# Fitting a nanobody to a DUF2314 protein

A surface that mixes oily side chains, charged groups and exposed backbone poses a chemical problem: a binder gains by covering the nonpolar parts, but must repay each polar group for the water it displaces. The site considered here, on a DUF2314 domain-containing protein from Aeromonas, is such a surface. None of these binders has been made or tested, and structures and outcomes alike are computed.

Target sequence: MKPYKLTNAEEKAAAFPNTFKLPDAEARASLGPGIYAKLGFEPCIENCPTERMWVLVLNRLEGQPYLYEGILKNDPEFFPPEMLSCYDVVHFSPEHILDILRP

Starting nanobody: EVQLVESGGGVVQPGGSLRLSCAASGFTLDGRAIYWYRQAAGIERELIASIIKDDYKLYVDSVKGRFTISRDNSENTMYLQMNSLRAEDTGLYYCTAEKGGKLGEFRNDADPYWGQGTLVTVSS

Predicted complex (target, then binder):
């Protein structure tokens, strides 16, 4: 069981259209290795806030429930290290992407 | 001043080998995650290899088994050994290292210093 769930960024943008903007759906679906995606990490621990953190995309996945595999590039503030740490593998899909950074 | 300078590119036949170097100045590579990227014409830059914490090496599938990333802290230099080169490996190769030395502090303006890169051309 994962210690977190990922925020659905598409739903968030629909709920807050004047204050929150998403990258285009096409951009979110076409990430390659070395691009950074910002995700919202919602802890499965009560009373812990959502953390928005960057994930470095490593691979696109085939035949899987998620489109992307990446590694976390921030130290969580509200997860114990044994639950989630920088460089842990993160699987995600375009609907989870809050922002994109192309280095 | 902080610099990363790539070198070692050139023209090579398919199946050949090259070793790229990336010399750092103004900071130390030890304890930092380091990366190689490449860019073919008309294509977005892509990550190909990295060394992250505890010296774990990560490679994208297209280069696994052919490329090896390494670091020499005494020379403050990182390397990319490229073997069994293919035409699709042609491109500009860039190195980068995480700034600040502090894990988890990536920011949008955390500067990947993008110099000119070093050109690798694989052709017969």
């Amino acid at each position: 069981m994962k210690p977190y769930k990922l925020t659905n960024a598409e739903e968030k943008a629909a709920a807050f259209p004047n204050t929150f903007k998403l990258p285009d759906a096409e951009a979110r679906a076409s990430l390659g290795p070395g691009i950074y995606a910002k995700l919202g990490f919602e802890p499965c621990i009560e009373n812990c806030p959502t953390e928005r953190m960057w994930v470095l995309v490593l691979n696109r996945l085939e035949g899987q429930p998620y489109l992307y595999e990446g590694i976390l590039k921030n130290d969580p503030e509200f997860f114990p290290p044994e639950m989630l740490s920088c460089y842990d593998v993160v699987h995600f899909s375009p609907e989870h992407i809050l922002d994109i950074l192309r280095p | 001043e902080v610099q990363l300078v790539e070198s070692g590119g050139g023209v090579v036949q398919p199946g050949g080998s090259l070793r790229l170097s990336c010399a750092a100045s103004g900071f130390t590579l030890d304890g930092r995650a380091i990366y190689w990227y490449r860019q073919a014409a008309g294509i977005e830059r892509e990550l190909i290899a990295s060394i992250i914490k505890d010296d774990y090496k990560l490679y994208v599938d297209s280069v696994k088994g052919r490329f090896t990333i390494s670091r020499d802290n005494s020379e403050n230099t990182m390397y990319l050994q490229m073997n069994s080169l293919r035409a699709e490996d042609t491109g500009l190769y860039y190195c980068t290292a995480e700034k600040g030395g502090k894990l988890g502090e990536f920011r949008n303006d955390a500067d990947p210093y993008w110099g000119q890169g070093t050109l690798v051309t694989v052709s017969s």

Numbering runs sequentially along each chain, with no antibody scheme. Each step makes one mutation in the reference, meaning the best binder so far.

## CDR1 and CDR2

Is the A33Y variant a stronger or weaker binder than the starting reference? Weaker, by prediction. Binder A33, in CDR1, only grazes target Y87. With tyrosine there, the model finds no reliable pose, so the new contacts are unknown. A large ring may simply not fit where a methyl group does. Alanine stays.

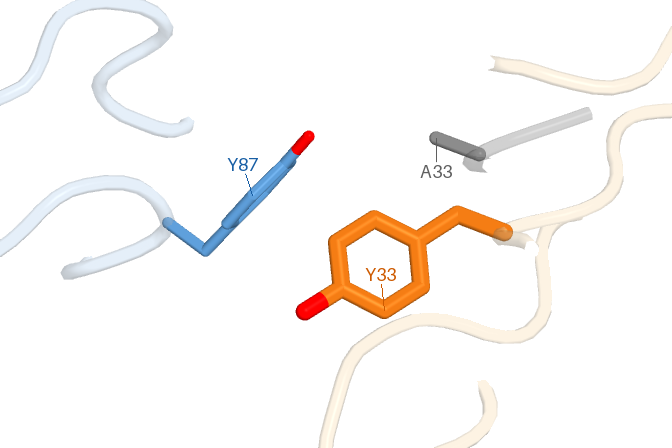
A33Y beside target Y87, with the old side chain in gray, the new one in orange and the target in blue. Here and below, any dashes link polar atoms that lie close in one sampled model; the text counts only contacts that most of the models share.

Does K53T raise, lower or preserve binding? It lowers predicted binding. Binder K53, in CDR2, hydrogen-bonds to the backbone of target C86 and rests against target Y87. The threonine variant cannot be placed with confidence. Lysine offers a long hydrocarbon stem with a polar tip, and short, branched threonine probably lacks the reach to do both jobs.

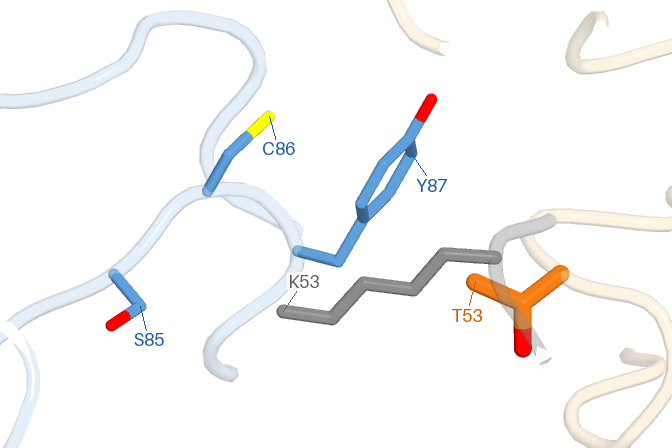
K53T with target S85, C86 and Y87, the variant laid onto the earlier design's pose.

## The rim of the interface

Would the N108G variant bind better or worse than the reference? Better, in the model, and it becomes the reference. Binder N108, in CDR3, has no lasting contact with the target. Glycine brushes target W54 and L101, while binder Y35 loses its packing against target L56. These contacts hardly explain the gain, though glycine may let the loop bend more comfortably.

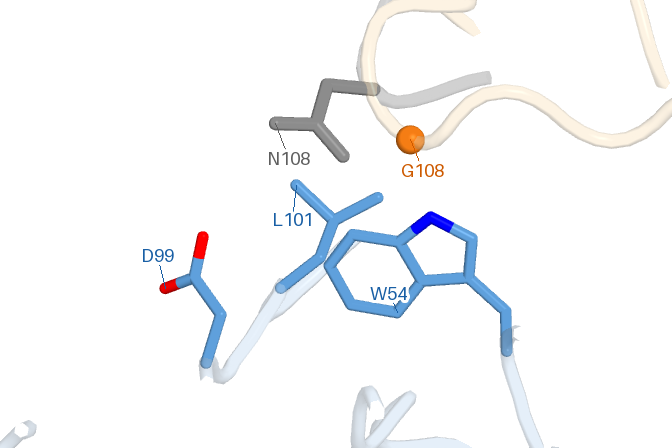
N108G with target W54, D99 and L101.

Would you keep the Y56K variant or drop it? Keep it; predicted binding improves, and Y56K joins N108G in the reference. Neither residue at this CDR2 position makes a steady target contact, so the effect appears indirect. Elsewhere, binder A33 gains packing against target Y87, binder Y35 regains target L56, and binder E98 recovers a hydrogen bond to Y87 seen at the start. In exchange, binder Y37 loses its bond to the backbone of target G34, and binder W114 leaves target P103.

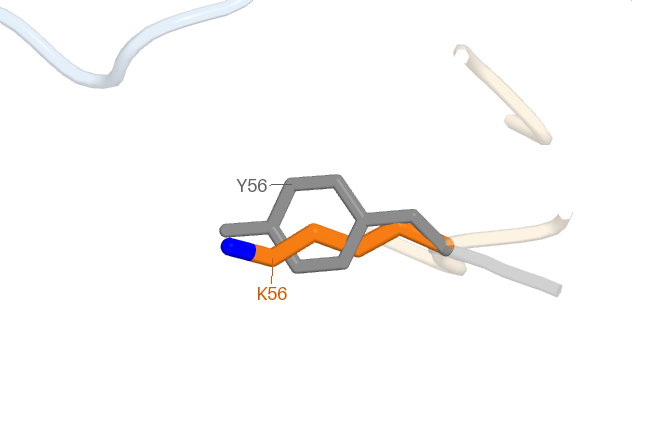
Y56K, with the old binder laid onto the new pose and no target residue near enough to draw.

## CDR3 and the target's loops

Does G104L impair binding? Yes, predicted binding is impaired. Binder G104, in CDR3, makes a backbone-to-backbone hydrogen bond with target D75, whereas leucine holds no steady contact. Nearby, binder F106 loses both its packing against target W54 and its backbone hydrogen bond to target N74, and binder Y35 leaves target L56. Leucine seems to unsettle the surrounding loop.

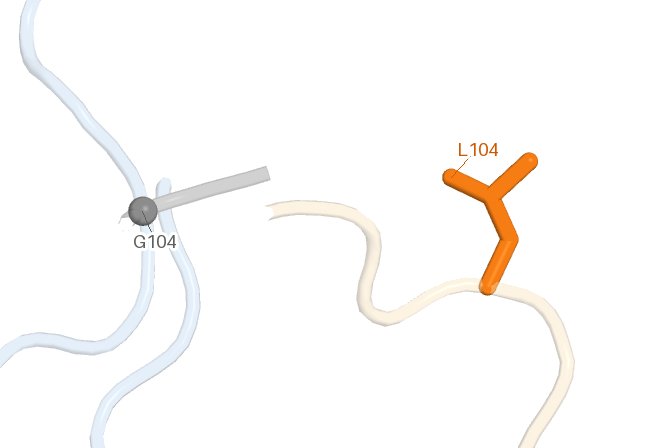
G104L, with the old binder laid onto the new pose and no target residue within drawing range.

A quick check on G104K: gain, loss or wash? A predicted wash, so the reference keeps glycine. The backbone bond to target D75 disappears again, and lysine only skims target N74 and D75, but the binder's other contacts survive. This suggests that neither losing that bond nor adding a large side chain is enough to explain the leucine result.

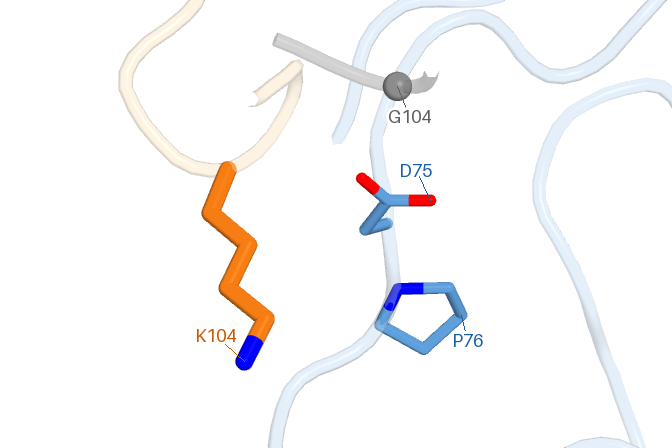
G104K with target D75 and P76, the old binder laid onto the new pose.

## Around target K73 and Y87

Is the E98F variant a stronger or weaker binder than the reference? Far weaker, as computed. Binder E98, in CDR3, forms a salt bridge with target K73, and both hydrogen-bonds to and lies against target Y87. The phenylalanine variant has no trustworthy pose. Its ring can supply neither the charge nor the hydrogen bond, a likely cause of the large loss.

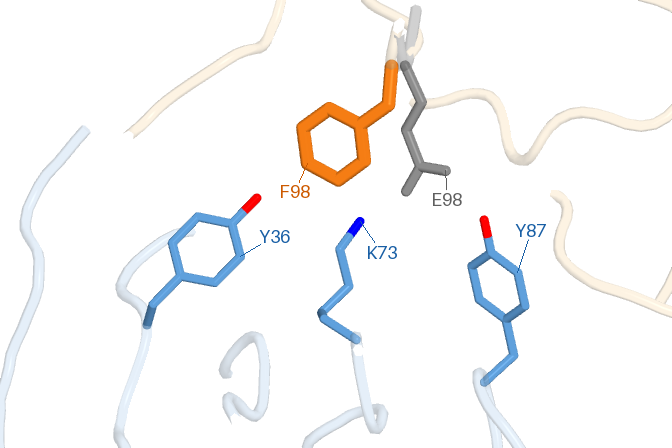
E98F with target Y36, K73 and Y87.

Does E98W raise, lower or preserve binding? It lowers predicted binding sharply. Tryptophan finds a surface to lean on, target Y36, but gives up glutamate's contacts with target K73 and Y87. New aromatic packing appears to be poor compensation for taking away the lysine's acidic partner.

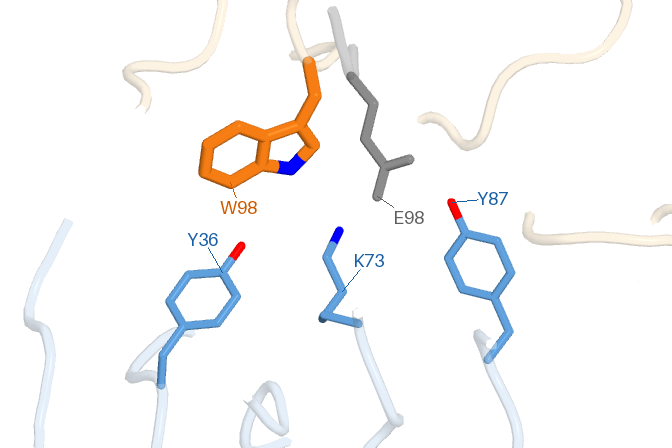
E98W with target Y36, K73 and Y87.

Would the L103G variant bind better or worse than the reference? Neither; it is expected to bind about the same, and leucine stays. Binder L103, in CDR3, lies against target Y87, while glycine makes only glancing contact with target D75, C86 and Y87. Since a whole side chain can go at no clear cost, this particular packing probably contributes little.

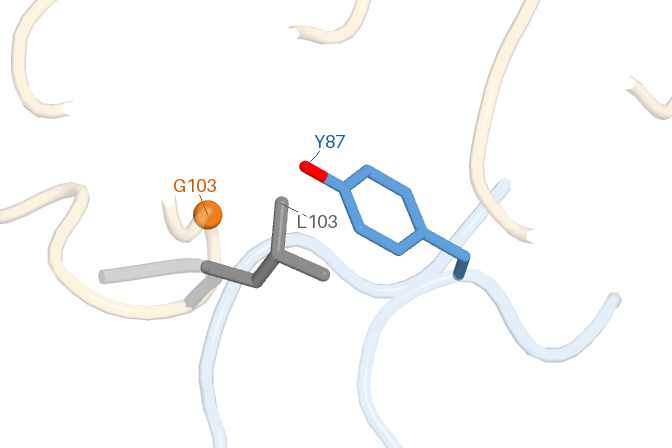
L103G beside target Y87.

Would you keep the I52F variant or drop it? Drop it; predicted binding suffers badly. Binder I52, in CDR2, packs against target Y87, and so does phenylalanine. However, Y87 loses its packing with binder A33 and its hydrogen bond with binder E98, although binder Y37 regains its bond to the backbone of target G34. The larger ring plausibly crowds Y87 away from its other partners.

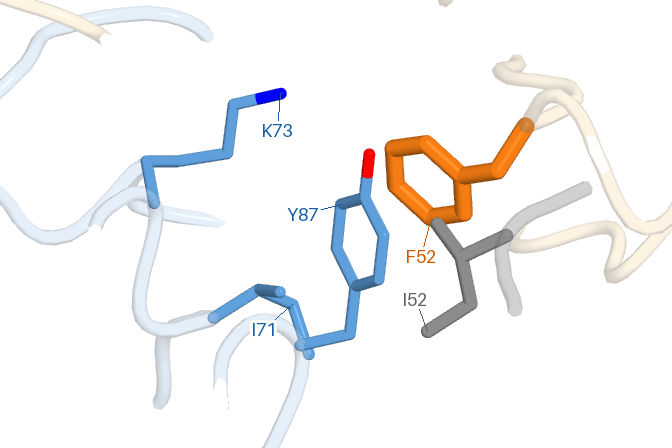
I52F with target I71, K73 and Y87.

Does G104P impair binding or leave it intact? It impairs binding in the model. Proline has no backbone NH to donate and restricts how the chain can turn. Glycine's bond to target D75 gives way to a backbone hydrogen bond to target N74, while binder F106 loses its own bond to N74 and its packing against target Y36. Leucine and proline both disturb F106 and lysine does not, which may be what separates their outcomes.

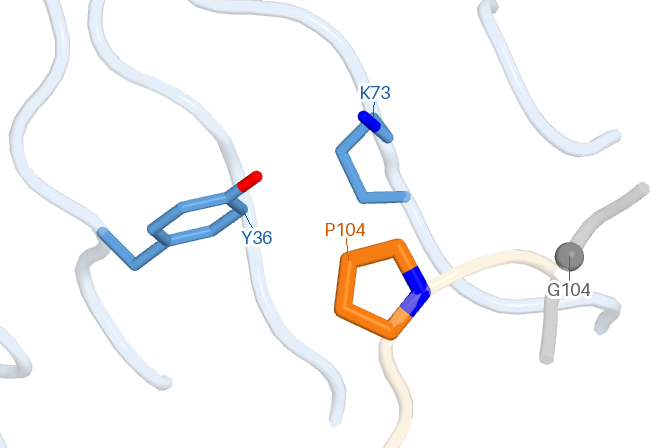
G104P with target Y36 and K73, the old binder laid onto the new pose.

Is I52L a gain, a loss or a wash? A wash, by prediction, so isoleucine remains. Leucine keeps the contact with target Y87 and adds target I71. Binder Y37 bonds to the backbone of target G34, binder D54 meets Y87, and binder L103 meets target C86. Against that, binder A33 leaves Y87, and binder Y35 and L47 both leave target L56. The position seems to accept an aliphatic side chain of equal size much more readily than a ring.

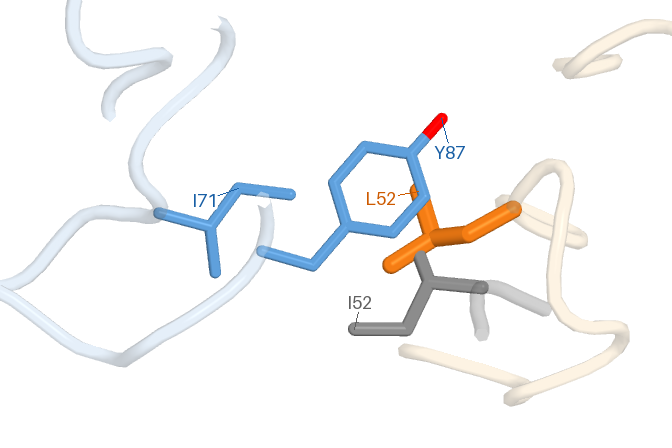
I52L with target I71 and Y87.

Is the E98D variant a stronger or weaker binder than the reference? Stronger, as modelled, and E98D is carried forward with N108G and Y56K. Aspartate keeps the salt bridge to target K73 and the hydrogen bond to target Y87, but no longer packs against that ring. Binder K53 also recovers its hydrogen bond to the backbone of target C86. An acid shorter by one carbon may let the neighboring loops sit better while preserving the polar contacts.

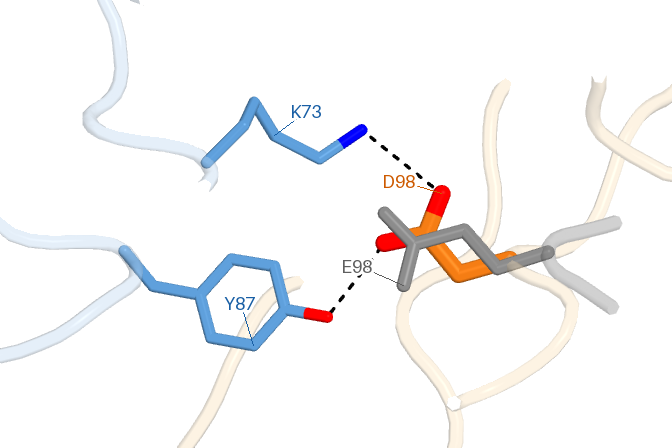
E98D with target K73 and Y87.

Does D98I raise, lower or preserve binding? It greatly lowers predicted binding. Isoleucine cannot reproduce aspartate's salt bridge to target K73 or its hydrogen bond to target Y87, and no dependable pose emerges. Because isoleucine is smaller than the aromatic residues tried here, the missing acid is a likelier common cause than bulk alone.

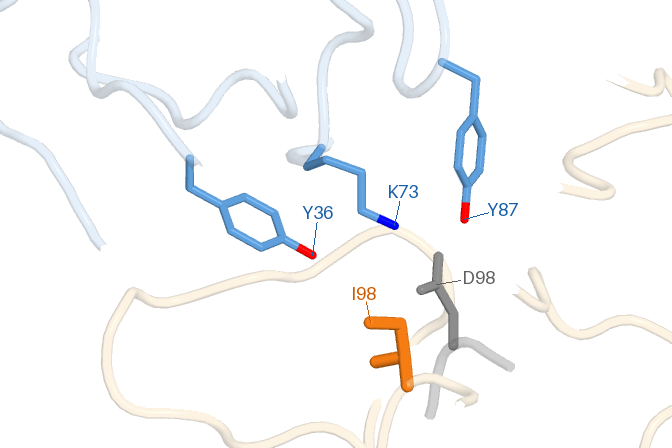
D98I with target Y36, K73 and Y87.

## Along CDR3

Would the R107S variant bind better or worse than the reference? Neither; computed binding is about the same, and arginine stays. Binder R107 makes only faint contact with target W54, and serine has no persistent contact. The long, charged side chain appears to do little for the interface.

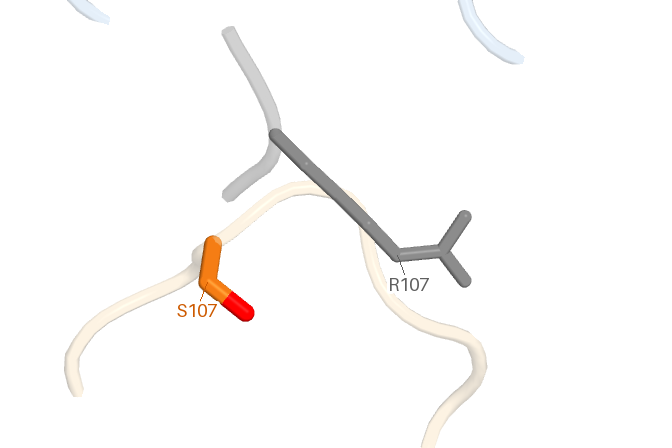
R107S, with the old binder laid onto the new pose and no target residue close enough to show.

Would you keep the E105I variant or drop it? Either way; predicted binding hardly shifts, and the reference retains glutamate. Binder E105 has no steady target contact. Isoleucine settles against target Y36 and W54, a reasonable setting for a nonpolar group, but binder K53 loses its bond to the backbone of target C86. The two changes may cancel.

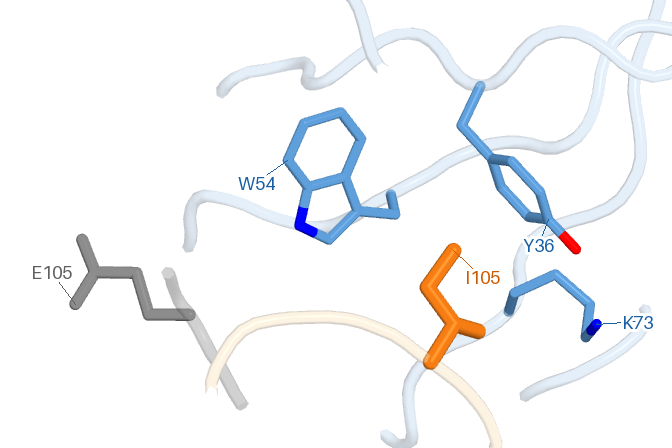
E105I with target Y36, W54 and K73, the old binder laid onto the new pose.

Does D98G impair binding, or does binding hold up? Predicted binding is severely impaired. Glycine keeps neither of aspartate's links to target K73 and Y87, and binder K53 loses its bond to target C86. Binder L47 gains packing against target G34 and binder G104 gains a backbone hydrogen bond to target D75, but these do not make up the difference. With no side chain to cause crowding, the result again points to the missing carboxylate.

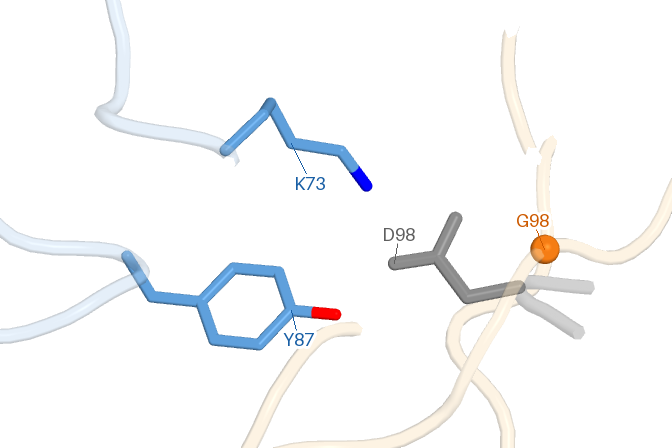
D98G with target K73 and Y87.

## The whole interface

The best design carries Y56K, E98D and N108G. It is predicted to bind far better than the start, and its interface is modelled with confidence.

Final nanobody: EVQLVESGGGVVQPGGSLRLSCAASGFTLDGRAIYWYRQAAGIERELIASIIKDDKKLYVDSVKGRFTISRDNSENTMYLQMNSLRAEDTGLYYCTADKGGKLGEFRGDADPYWGQGTLVTVSS

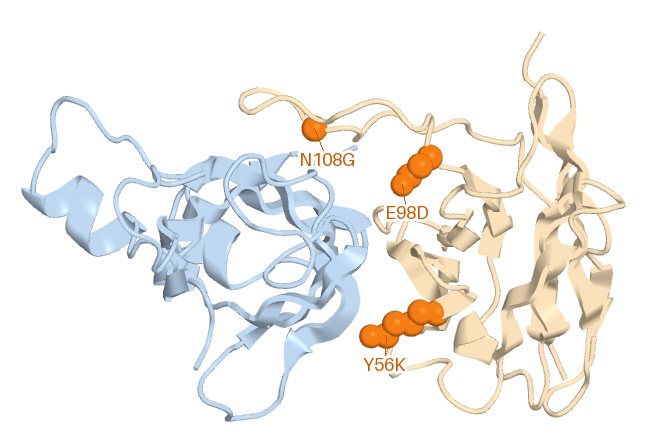
The final complex, with the target in pale blue, the binder in pale orange and the side chains that differ from the start as orange spheres.

The predictions favor, above all, an acid at binder position 98 to pair with target K73 and hydrogen-bond to target Y87, with aspartate ahead of glutamate. Around Y87 they favor a small residue at binder position 33, isoleucine or leucine at 52, and lysine at 53. In the final model that lysine lies against the ring, bonds to the backbone of target C86 and forms a salt bridge with target D88.

The rest of the interface comes from positions that no step varies, so their preferences are untested. Binder Y35 contacts target L56 and K73, and binder E44 pairs with target R102. Binder L47, L58 and V60 cover a nonpolar patch made of target P33, L56, L58 and I71, while binder Y59 and D61 make backbone hydrogen bonds to target N59.

At the rim, the predictions favor lysine at binder position 56 and glycine at 108, for reasons the contacts leave unclear. They tolerate the mutations tried at 103, 105 and 107, and either glycine or lysine at 104. They argue against leucine or proline at 104, threonine at 53, aromatic bulk at 33 or 52, and giving up the acid at 98, even in return for new packing.